# Fitting a minibinder to exposed phenylalanines among charged side chains

A site that mixes aromatic rings with charged groups poses a chemical problem: a binder has to cover the nonpolar surface without stranding the neighboring charges, which pay a price for losing their water. The site here, on a BFN domain-containing protein from Oxalobacteraceae, offered phenylalanines among several carboxylates and an arginine.

Target sequence: MSYSIQSIVALRGVFPCELPDALEVVELKGGVEMIPLGTIAREFHGIPFLPLTDEGDVELPSALTQLCTQIAMRGDFAYIEAEVFGGAGTQAYVLFSGGKAGSPIVANDAINYALQLLGVRTGKDSDEFESVGLGRHRETDSWLTHSPSIQIIEP

Starting 65-residue minibinder: MSRQERIDAIDAQLRELFSEQEELFEQLAILLGGGSPAAIDEYQRRIPFAQRIIVAAQEARAALN

Here is the predicted structure of the unmutated complex.
């Protein structure tokens, strides 16, 4: 079973109404929104696929940092990655606070921690990933309403 | 969990991993015939990642012999 996500996440109210080209906001549960960095966005903005989890890069590529700082964000946000193949994989995040990128964090629970830092609260018996509904789709492009998507592979 | 149960679980995992790897190669072959550069980049990065996972599972299986 595979899973991948590459996106920018924040609490509702942080993303501005106007975004750079090829980007759109998707609503999650729990008052969270995200900007999926799918195939069209990556091609338009020169963003490599999952640079932190696939390549083990120690810094976010400059195209990603520039994109994230170009957006007129109204609060803290995080860039997140996950790649899982056959139930194994890893995750990464970079927190942006006050317009500055923090150090990348690569860890199996990176997304939960990023969401905690952004202020996501969990209910009983669920983690932050489940609470915001990030498992609803298994690939980044599947979140986008105007992009052709590869059909989700059955379990 | 017994040793045999661990063996059976890894064997089932390997069958799934090989099936998923085949799908990655098939998709990359299609993309090389006319896909976008970003889609090609994606699959060119997914395949080595999948390979590392498969090798790790094969090593875990061998350790149970």
């Amino acid at each position: 079973m595979s899973y991948s996500i590459q996106s920018i996440v924040a609490l509702r109210g942080v993303f501005p109404c106007e975004l750079p080209d090829a980007l759109e906001v998707v609503e999650l549960k729990g008052g969270v929104e995200m900007i999926p960095l799918g195939t069209i966005a990556r091609e338009f903005h020169g963003i490599p696929f999952l640079p932190l989890t696939d390549e083990g890069d120690v810094e976010l590529p400059s195209a990603l940092t520039q994109l994230c700082t170009q957006i007129a964000m109204r609060g803290d946000f995080a860039y997140i990655e996950a790649e899982v193949f056959g139930g194994a994989g890893t995750q990464a995040y970079v927190l942006f606070s006050g317009g500055k990128a923090g150090s990348p964090i690569v860890a199996n629970d990176a997304i939960n921690y990023a969401l905690q830092l952004l202020g996501v609260r969990t209910g009983k018996d669920s983690d932050e990933f489940e609470s915001v509904g990030l498992g609803r789709h298994r690939e980044t492009d599947s979140w986008l309403t105007h992009s052709p998507s590869i059909q989700i592979i059955e379990p | 969990m017994s040793r045999q149960e661990r063996i059976d679980a890894i064997d089932a995992q390997l069958r799934e991993l090989f099936s998923e790897q085949e799908e990655l190669f098939e998709q990359l072959a299609i993309l090389l015939g006319g896909g976008s550069p970003a889609a090609i980049d994606e699959y060119q990065r997914r395949i080595p990642f999948a390979q590392r996972i498969i090798v790790a599972a094969q090593e875990a299986r061998a350790a149970l012999n």

All structures and outcomes were computed, with predicted complexes judged at the interface, and nothing was measured. Each mutant was made from the best design so far, called the working design, and compared with it.

At the start, the binder's L17 and L24 on helix 1 and its F49, A50, I53 and I54 on helix 2 surrounded target F85. Helix 2 also ran past target F49, R42 and E43.

## Helix 2 and the charged rim

For L17I+R45W, the predicted binding outlook was strongly negative. Binder L17 had rested against target F85 and G86, while binder R45 had lain on target F49 and formed a salt bridge with target E55. The mutant could not be placed reliably. Tryptophan cannot replace that charge pair, and isoleucine branches closer to the backbone than leucine, so either may have been responsible.

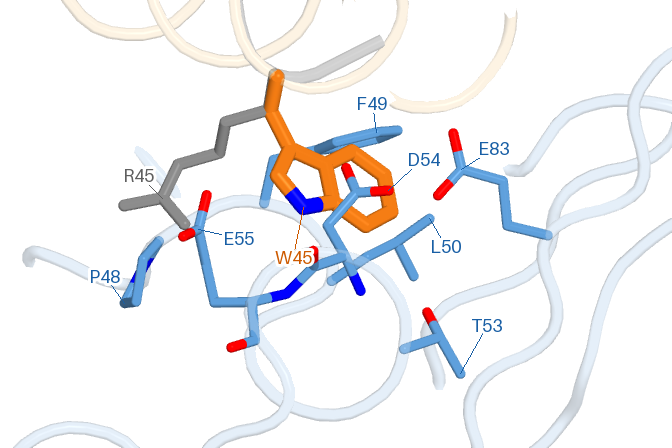
R45W near target F49 and E55, laid onto the earlier design's pose, with the old side chain gray, the new one orange and target residues blue. Each close-up shows one of several predicted models, with close polar atoms joined by dashes; the text follows the consensus of the predictions, so the two can differ.

With E42Q+F49K, predicted binding came out stronger, and this became the working design. Binder E42 had paired with target R42 but sat near the like charge of target E139. Glutamine kept a hydrogen bond to that arginine, and its contact with target F49, without the negative charge. At binder position 49, lysine still touched target E83 and F85, adding a salt bridge to target D54 and a hydrogen bond to target T90. Binder R46 also gained a salt bridge to target E83. Both substitutions plausibly suited this acidic surface, though neither was tested alone.

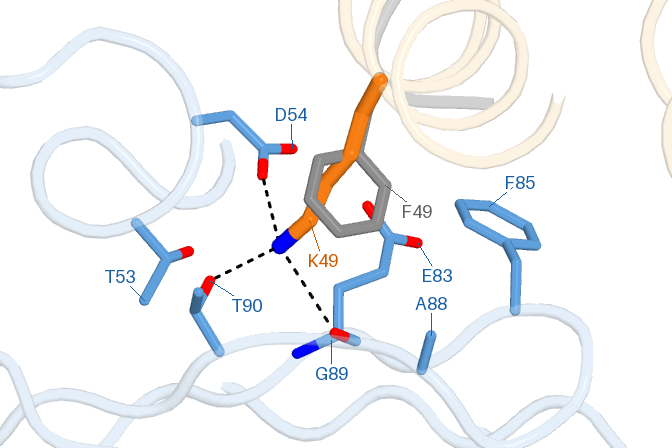
F49K among target D54, E83, F85 and T90.

R46V was predicted to be severely destabilizing for binding. Binder R46 had stretched across target F49 and F85 and paired with target E83 and E139. Valine has neither the reach nor the charge, which probably explains why no dependable complex emerged.

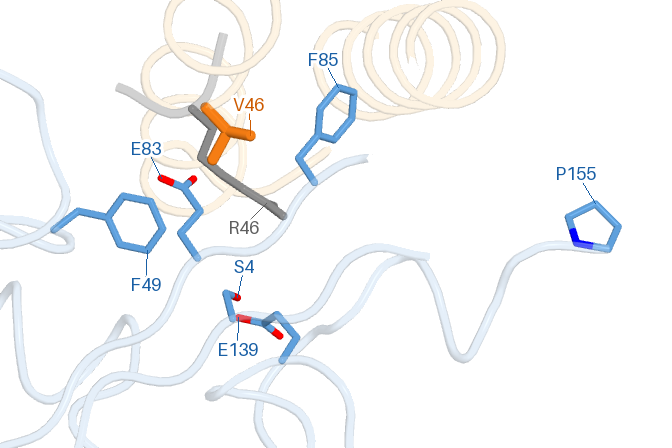
R46V with target F49, E83, F85 and E139.

What A38N+D41M did to modelled binding was weaken it sharply. Binder A38 had nestled against target E43 and hydrogen-bonded to it through the backbone, whereas binder D41 only grazed target F49. The mutant's placement was uncertain. Asparagine may have crowded a close approach, but methionine's part could not be separated.

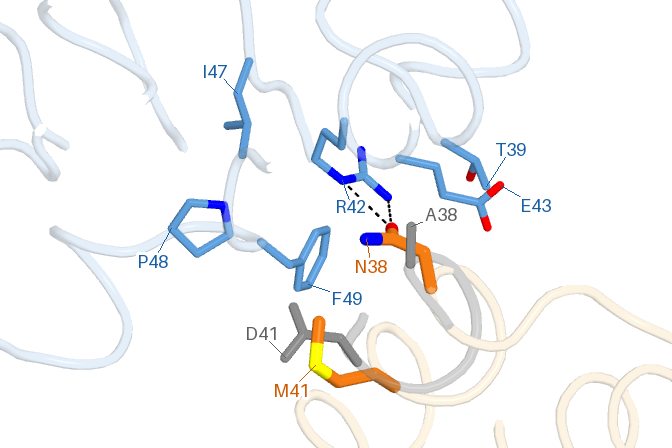
A38N+D41M near target R42, E43 and F49.

Predicted engagement of the target by the Q42T mutant waned greatly, leaving no trustworthy pose. Binder Q42 had hydrogen-bonded to target R42 while leaning on target F49. Threonine is also polar, but it was probably too short to do both, and it is less at home in a helix.

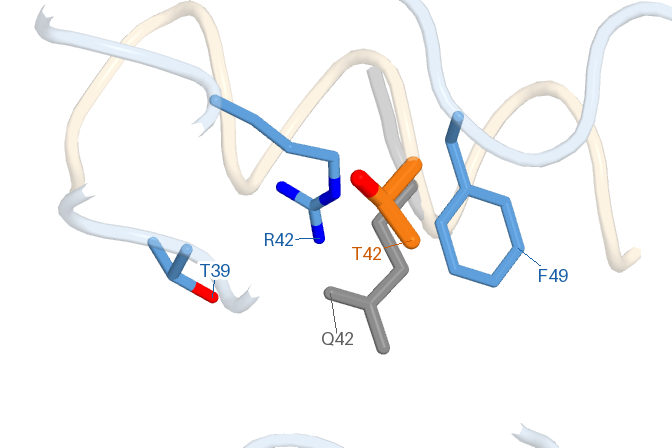
Q42T near target R42 and F49, laid onto the earlier design's pose.

The computed outlook for Y43R+K49R was very poor. Binder Y43 had only brushed target E139, while binder K49 had engaged target D54, E83, F85 and T90. No settled arrangement was found for the mutant. Arginine's broad, flat tip might not fit where lysine's did, but the old contacts did not identify the cause. Adding positive charge near an acidic surface was evidently not sufficient.

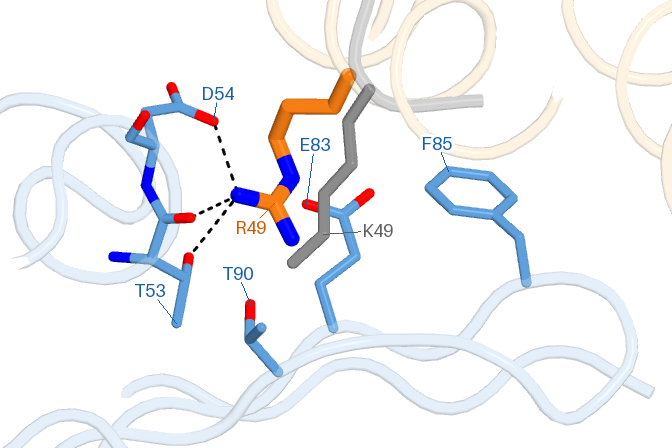
K49R among target D54, E83, F85 and T90.

With P37N+Q42T, predicted binding came out far weaker, again without a reliable pose. Binder P37 had touched target E43 from the start of helix 2, and binder Q42 had linked to target R42. Since Q42T alone had already done comparable damage, this mutant said little about the proline.

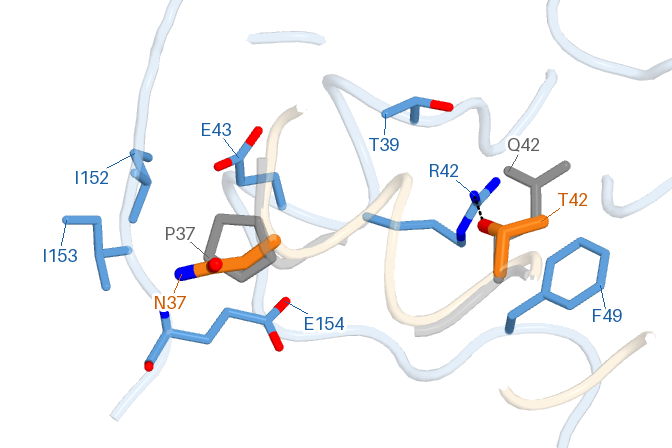
P37N+Q42T near target R42, E43 and F49.

## The target's N-terminus and helical edge

E16L+A38L was judged strongly destabilizing for modelled binding. Binder E16 had hydrogen-bonded to the backbone of target M1 and lain against target G86, but leucine kept only a faint touch on that glycine. Binder L38 contacted target T39 and E43, without alanine's backbone hydrogen bond. Elsewhere, binder P37, R45 and R46 lost packing against target E43, E55 and E83, respectively, although binder K49 gained a salt bridge to target E83.

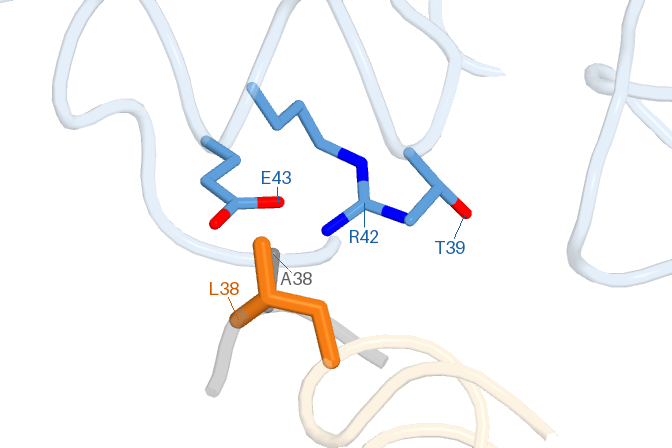
A38L beside target T39, R42 and E43.

What E16N did to predicted binding was weaken it greatly, and the binder's position became unclear. Asparagine can form hydrogen bonds, but it is shorter than glutamate and uncharged. Taken with the leucine, it suggested that binder position 16 needed glutamate's length or charge to hold the backbone of target M1.

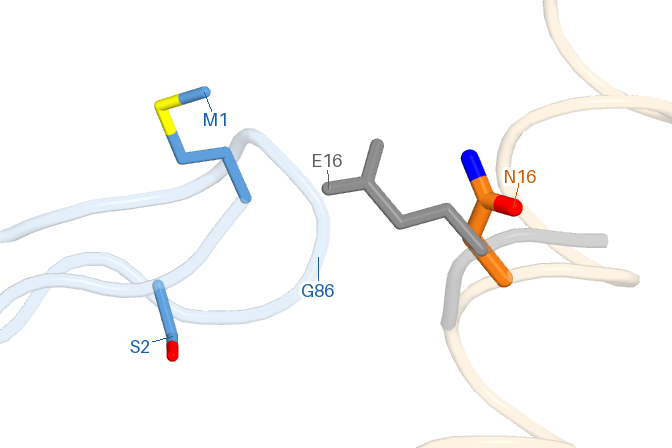
E16N near target M1, S2 and G86.

Modelled engagement by the A38L mutant fell steeply. Leucine again reached target T39 and lost the backbone hydrogen bond to target E43, with the same changes at binder P37, R45, R46 and K49 as in E16L+A38L. This substitution was therefore enough to produce them. The larger side chain probably nudged helix 2 out of place, trading established contacts for new ones.

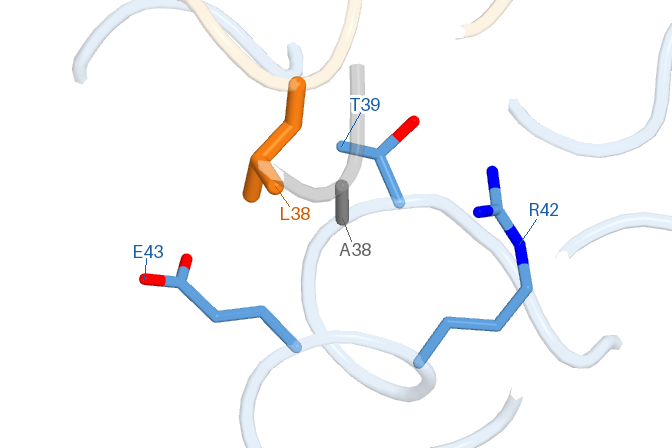
A38L with target T39, R42 and E43.

## The two phenylalanines and their surroundings

For E23Q+A50D, the predicted outlook was heavily negative, with no convincing complex. Binder E23 had made no consistent target contact, whereas binder A50 sat against target F85. Pressing a carboxylate against a nonpolar ring is costly, making A50D the likelier cause, although it was not isolated.

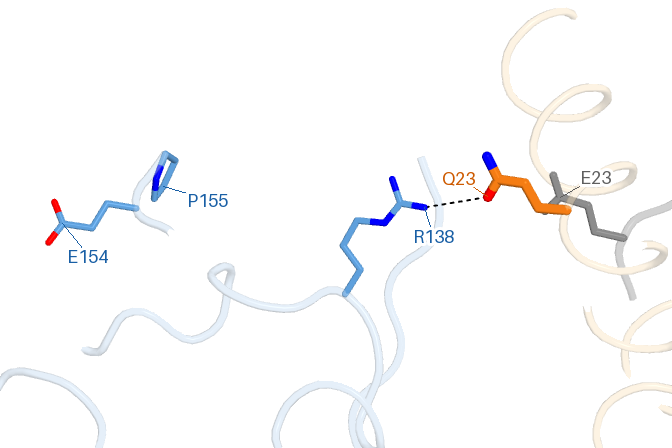
E23Q near target R138, E154 and P155.

With Q42M, computed binding came out much weaker. Methionine preserved the contact with target F49 but gave up the hydrogen bond to target R42, and binder K49 lost its bond to target T90. Threonine had offered polarity without length, and methionine offered length without a good hydrogen-bonding group, so binder position 42 appeared to need both.

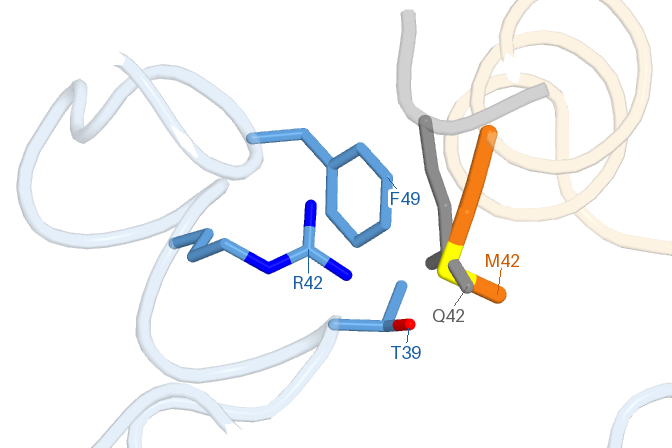
Q42M with target T39, R42 and F49.

Q27F+R45G was predicted to destabilize binding badly, and its pose could not be established. Binder Q27 had lacked a regular partner on the target. Glycine removed the side chain through which binder R45 met target F49 and E55, and it also tends to loosen helices. That was a plausible cause, though the added phenylalanine could have contributed.

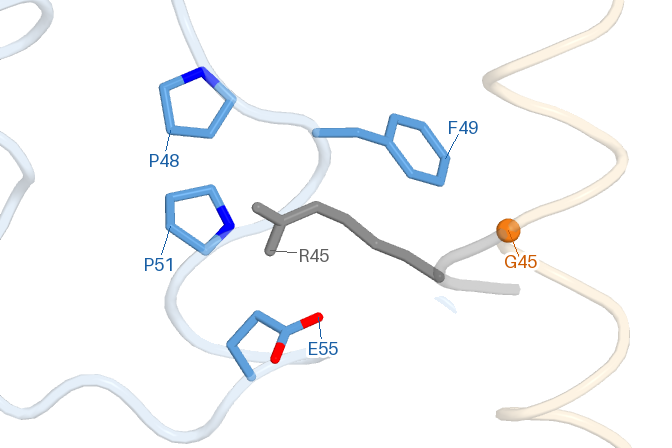
R45G near target F49 and E55.

What E16K+I53V did to expected binding was weaken it drastically. Binder K16 lost glutamate's hydrogen bond to target M1 and scarcely met target G86. Binder V53, a carbon smaller than isoleucine, only skimmed target F85 and A88. Binder R46 also slipped off target F85, and binder P37 and R45 lost packing. A new salt bridge from binder K49 to target E83 did not compensate.

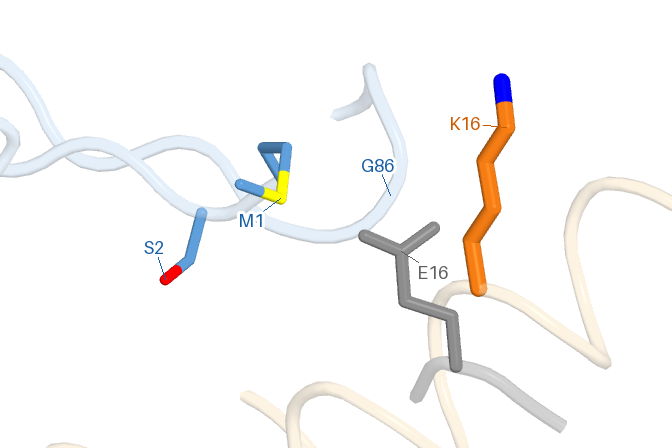
E16K near target M1, S2 and G86.

## Helix 1 and the pocket around target F85

Predicted engagement by the Q27K mutant intensified, and it became the working design. Where glutamine had made no lasting contact, binder K27 formed a salt bridge with target E139 and lay against target I150. Lysine probably suited this spot by offering a charged tip to the acid and a hydrocarbon stem to the isoleucine.

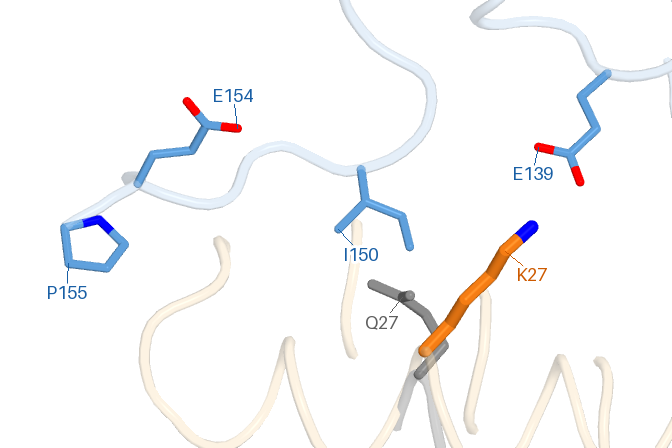
Q27K with target E139 and I150.

The modelled outlook for E20A was decidedly negative, by a wide margin. Binder E20 had hydrogen-bonded to the backbone at target M1, S2 and G86 while touching target S2 and F85. Alanine retained only slight contact with the ring. Binder E16 also lost its hold on target M1 and G86, suggesting that E20 helped position its neighbor.

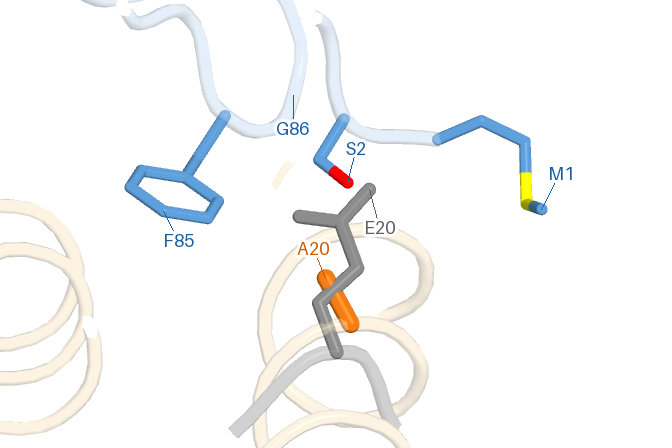
E20A among target M1, S2, F85 and G86.

With K27S, predicted binding came out far weaker. Binder S27 lost the salt bridge to target E139 and hardly reached target I150. Contacts gained elsewhere, including hydrogen bonds from binder A38 and D41 to target R42 and F49, did not make up the difference. Like the earlier glutamine, serine supported the inference that a long, positive side chain mattered here.

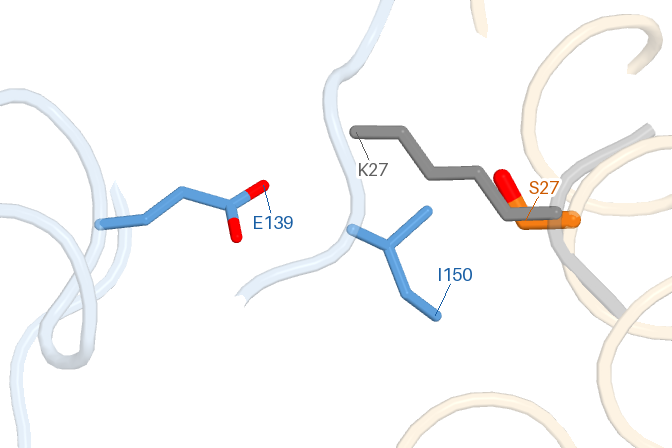
K27S with target E139 and I150.

L17M+Y43W was computed to be highly destabilizing for binding. Binder L17 had fitted against target F85 and G86, and binder Y43 had only marginal contact with target E139. Both substitutions were chemically conservative, yet no credible pose remained. Shape may have mattered, but the contacts did not explain the result.

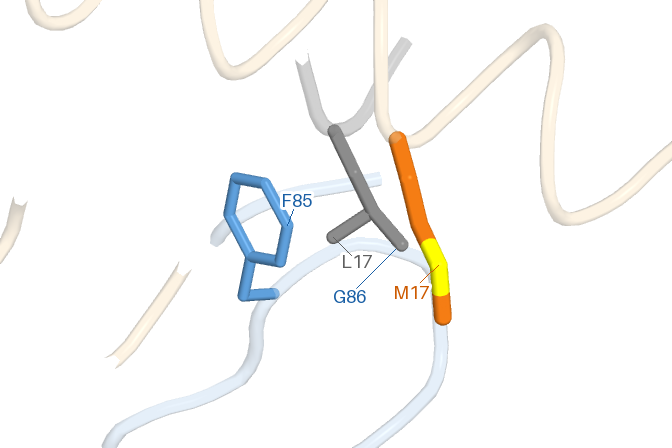
L17M beside target F85 and G86.

What A50I+A56K did to predicted binding was strengthen it, and both substitutions were kept. Binder I50 contacted target F85 as alanine had, presumably covering more of the ring, while binder position 56 stayed without a consistent contact. Binder A38 drew against target R42, and binder D41 hydrogen-bonded to the backbone of target F49, although binder K49 let go of target F85 and T90. Isoleucine was the more obvious contributor, but lysine could have helped through overall charge.

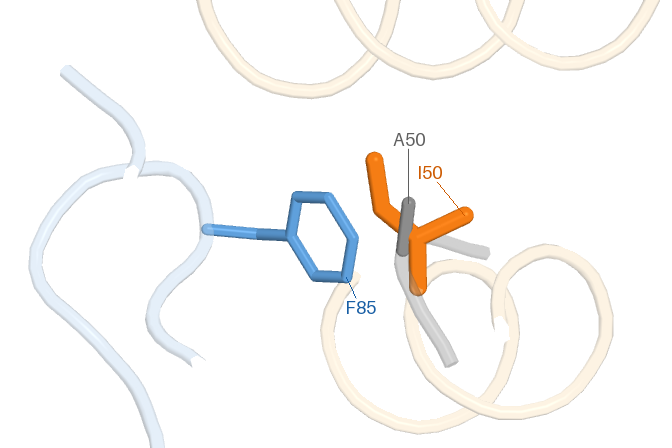
A50I beside target F85.

## The whole interface

That mutant was the best design overall. It carried Q27K+E42Q+F49K+A50I+A56K and was predicted to bind far better than the start, with a confidently modelled interface.

Final sequence: MSRQERIDAIDAQLRELFSEQEELFEKLAILLGGGSPAAIDQYQRRIPKIQRIIVKAQEARAALN

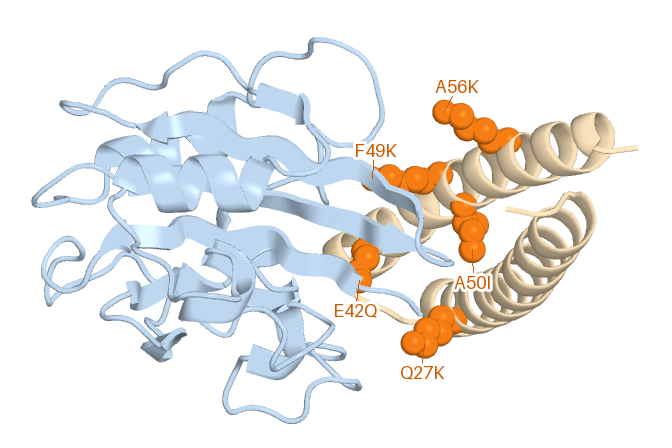
The final complex, with the target pale blue, the binder pale orange and side chains that differ from the start as orange spheres.

The predictions favored a nonpolar surround for target F85, supplied by binder L17, L24, I50 and I53. Beside it, they favored glutamates at binder positions 16 and 20 to hydrogen-bond to the backbone of the target's N-terminus and G86 loop.

Along the acidic rim, they favored long, positive side chains. Binder R46 covered both target phenylalanines while pairing with target E83 and E139, and binder R45 lay on target F49. In the final model, binder K49 hydrogen-bonded to target T53 and binder R52 paired with target D54. Lysine was also preferred at binder position 27, although its contacts were not evident in that model.

Near target R42 and E43, the predictions favored a long, neutral hydrogen-bonding side chain at binder position 42 and a small one at 38. They argued against bulk at 38, against shortening the side chains at binder positions 16, 20, 27, 42 and 46, and, less certainly, against placing a carboxylate on target F85.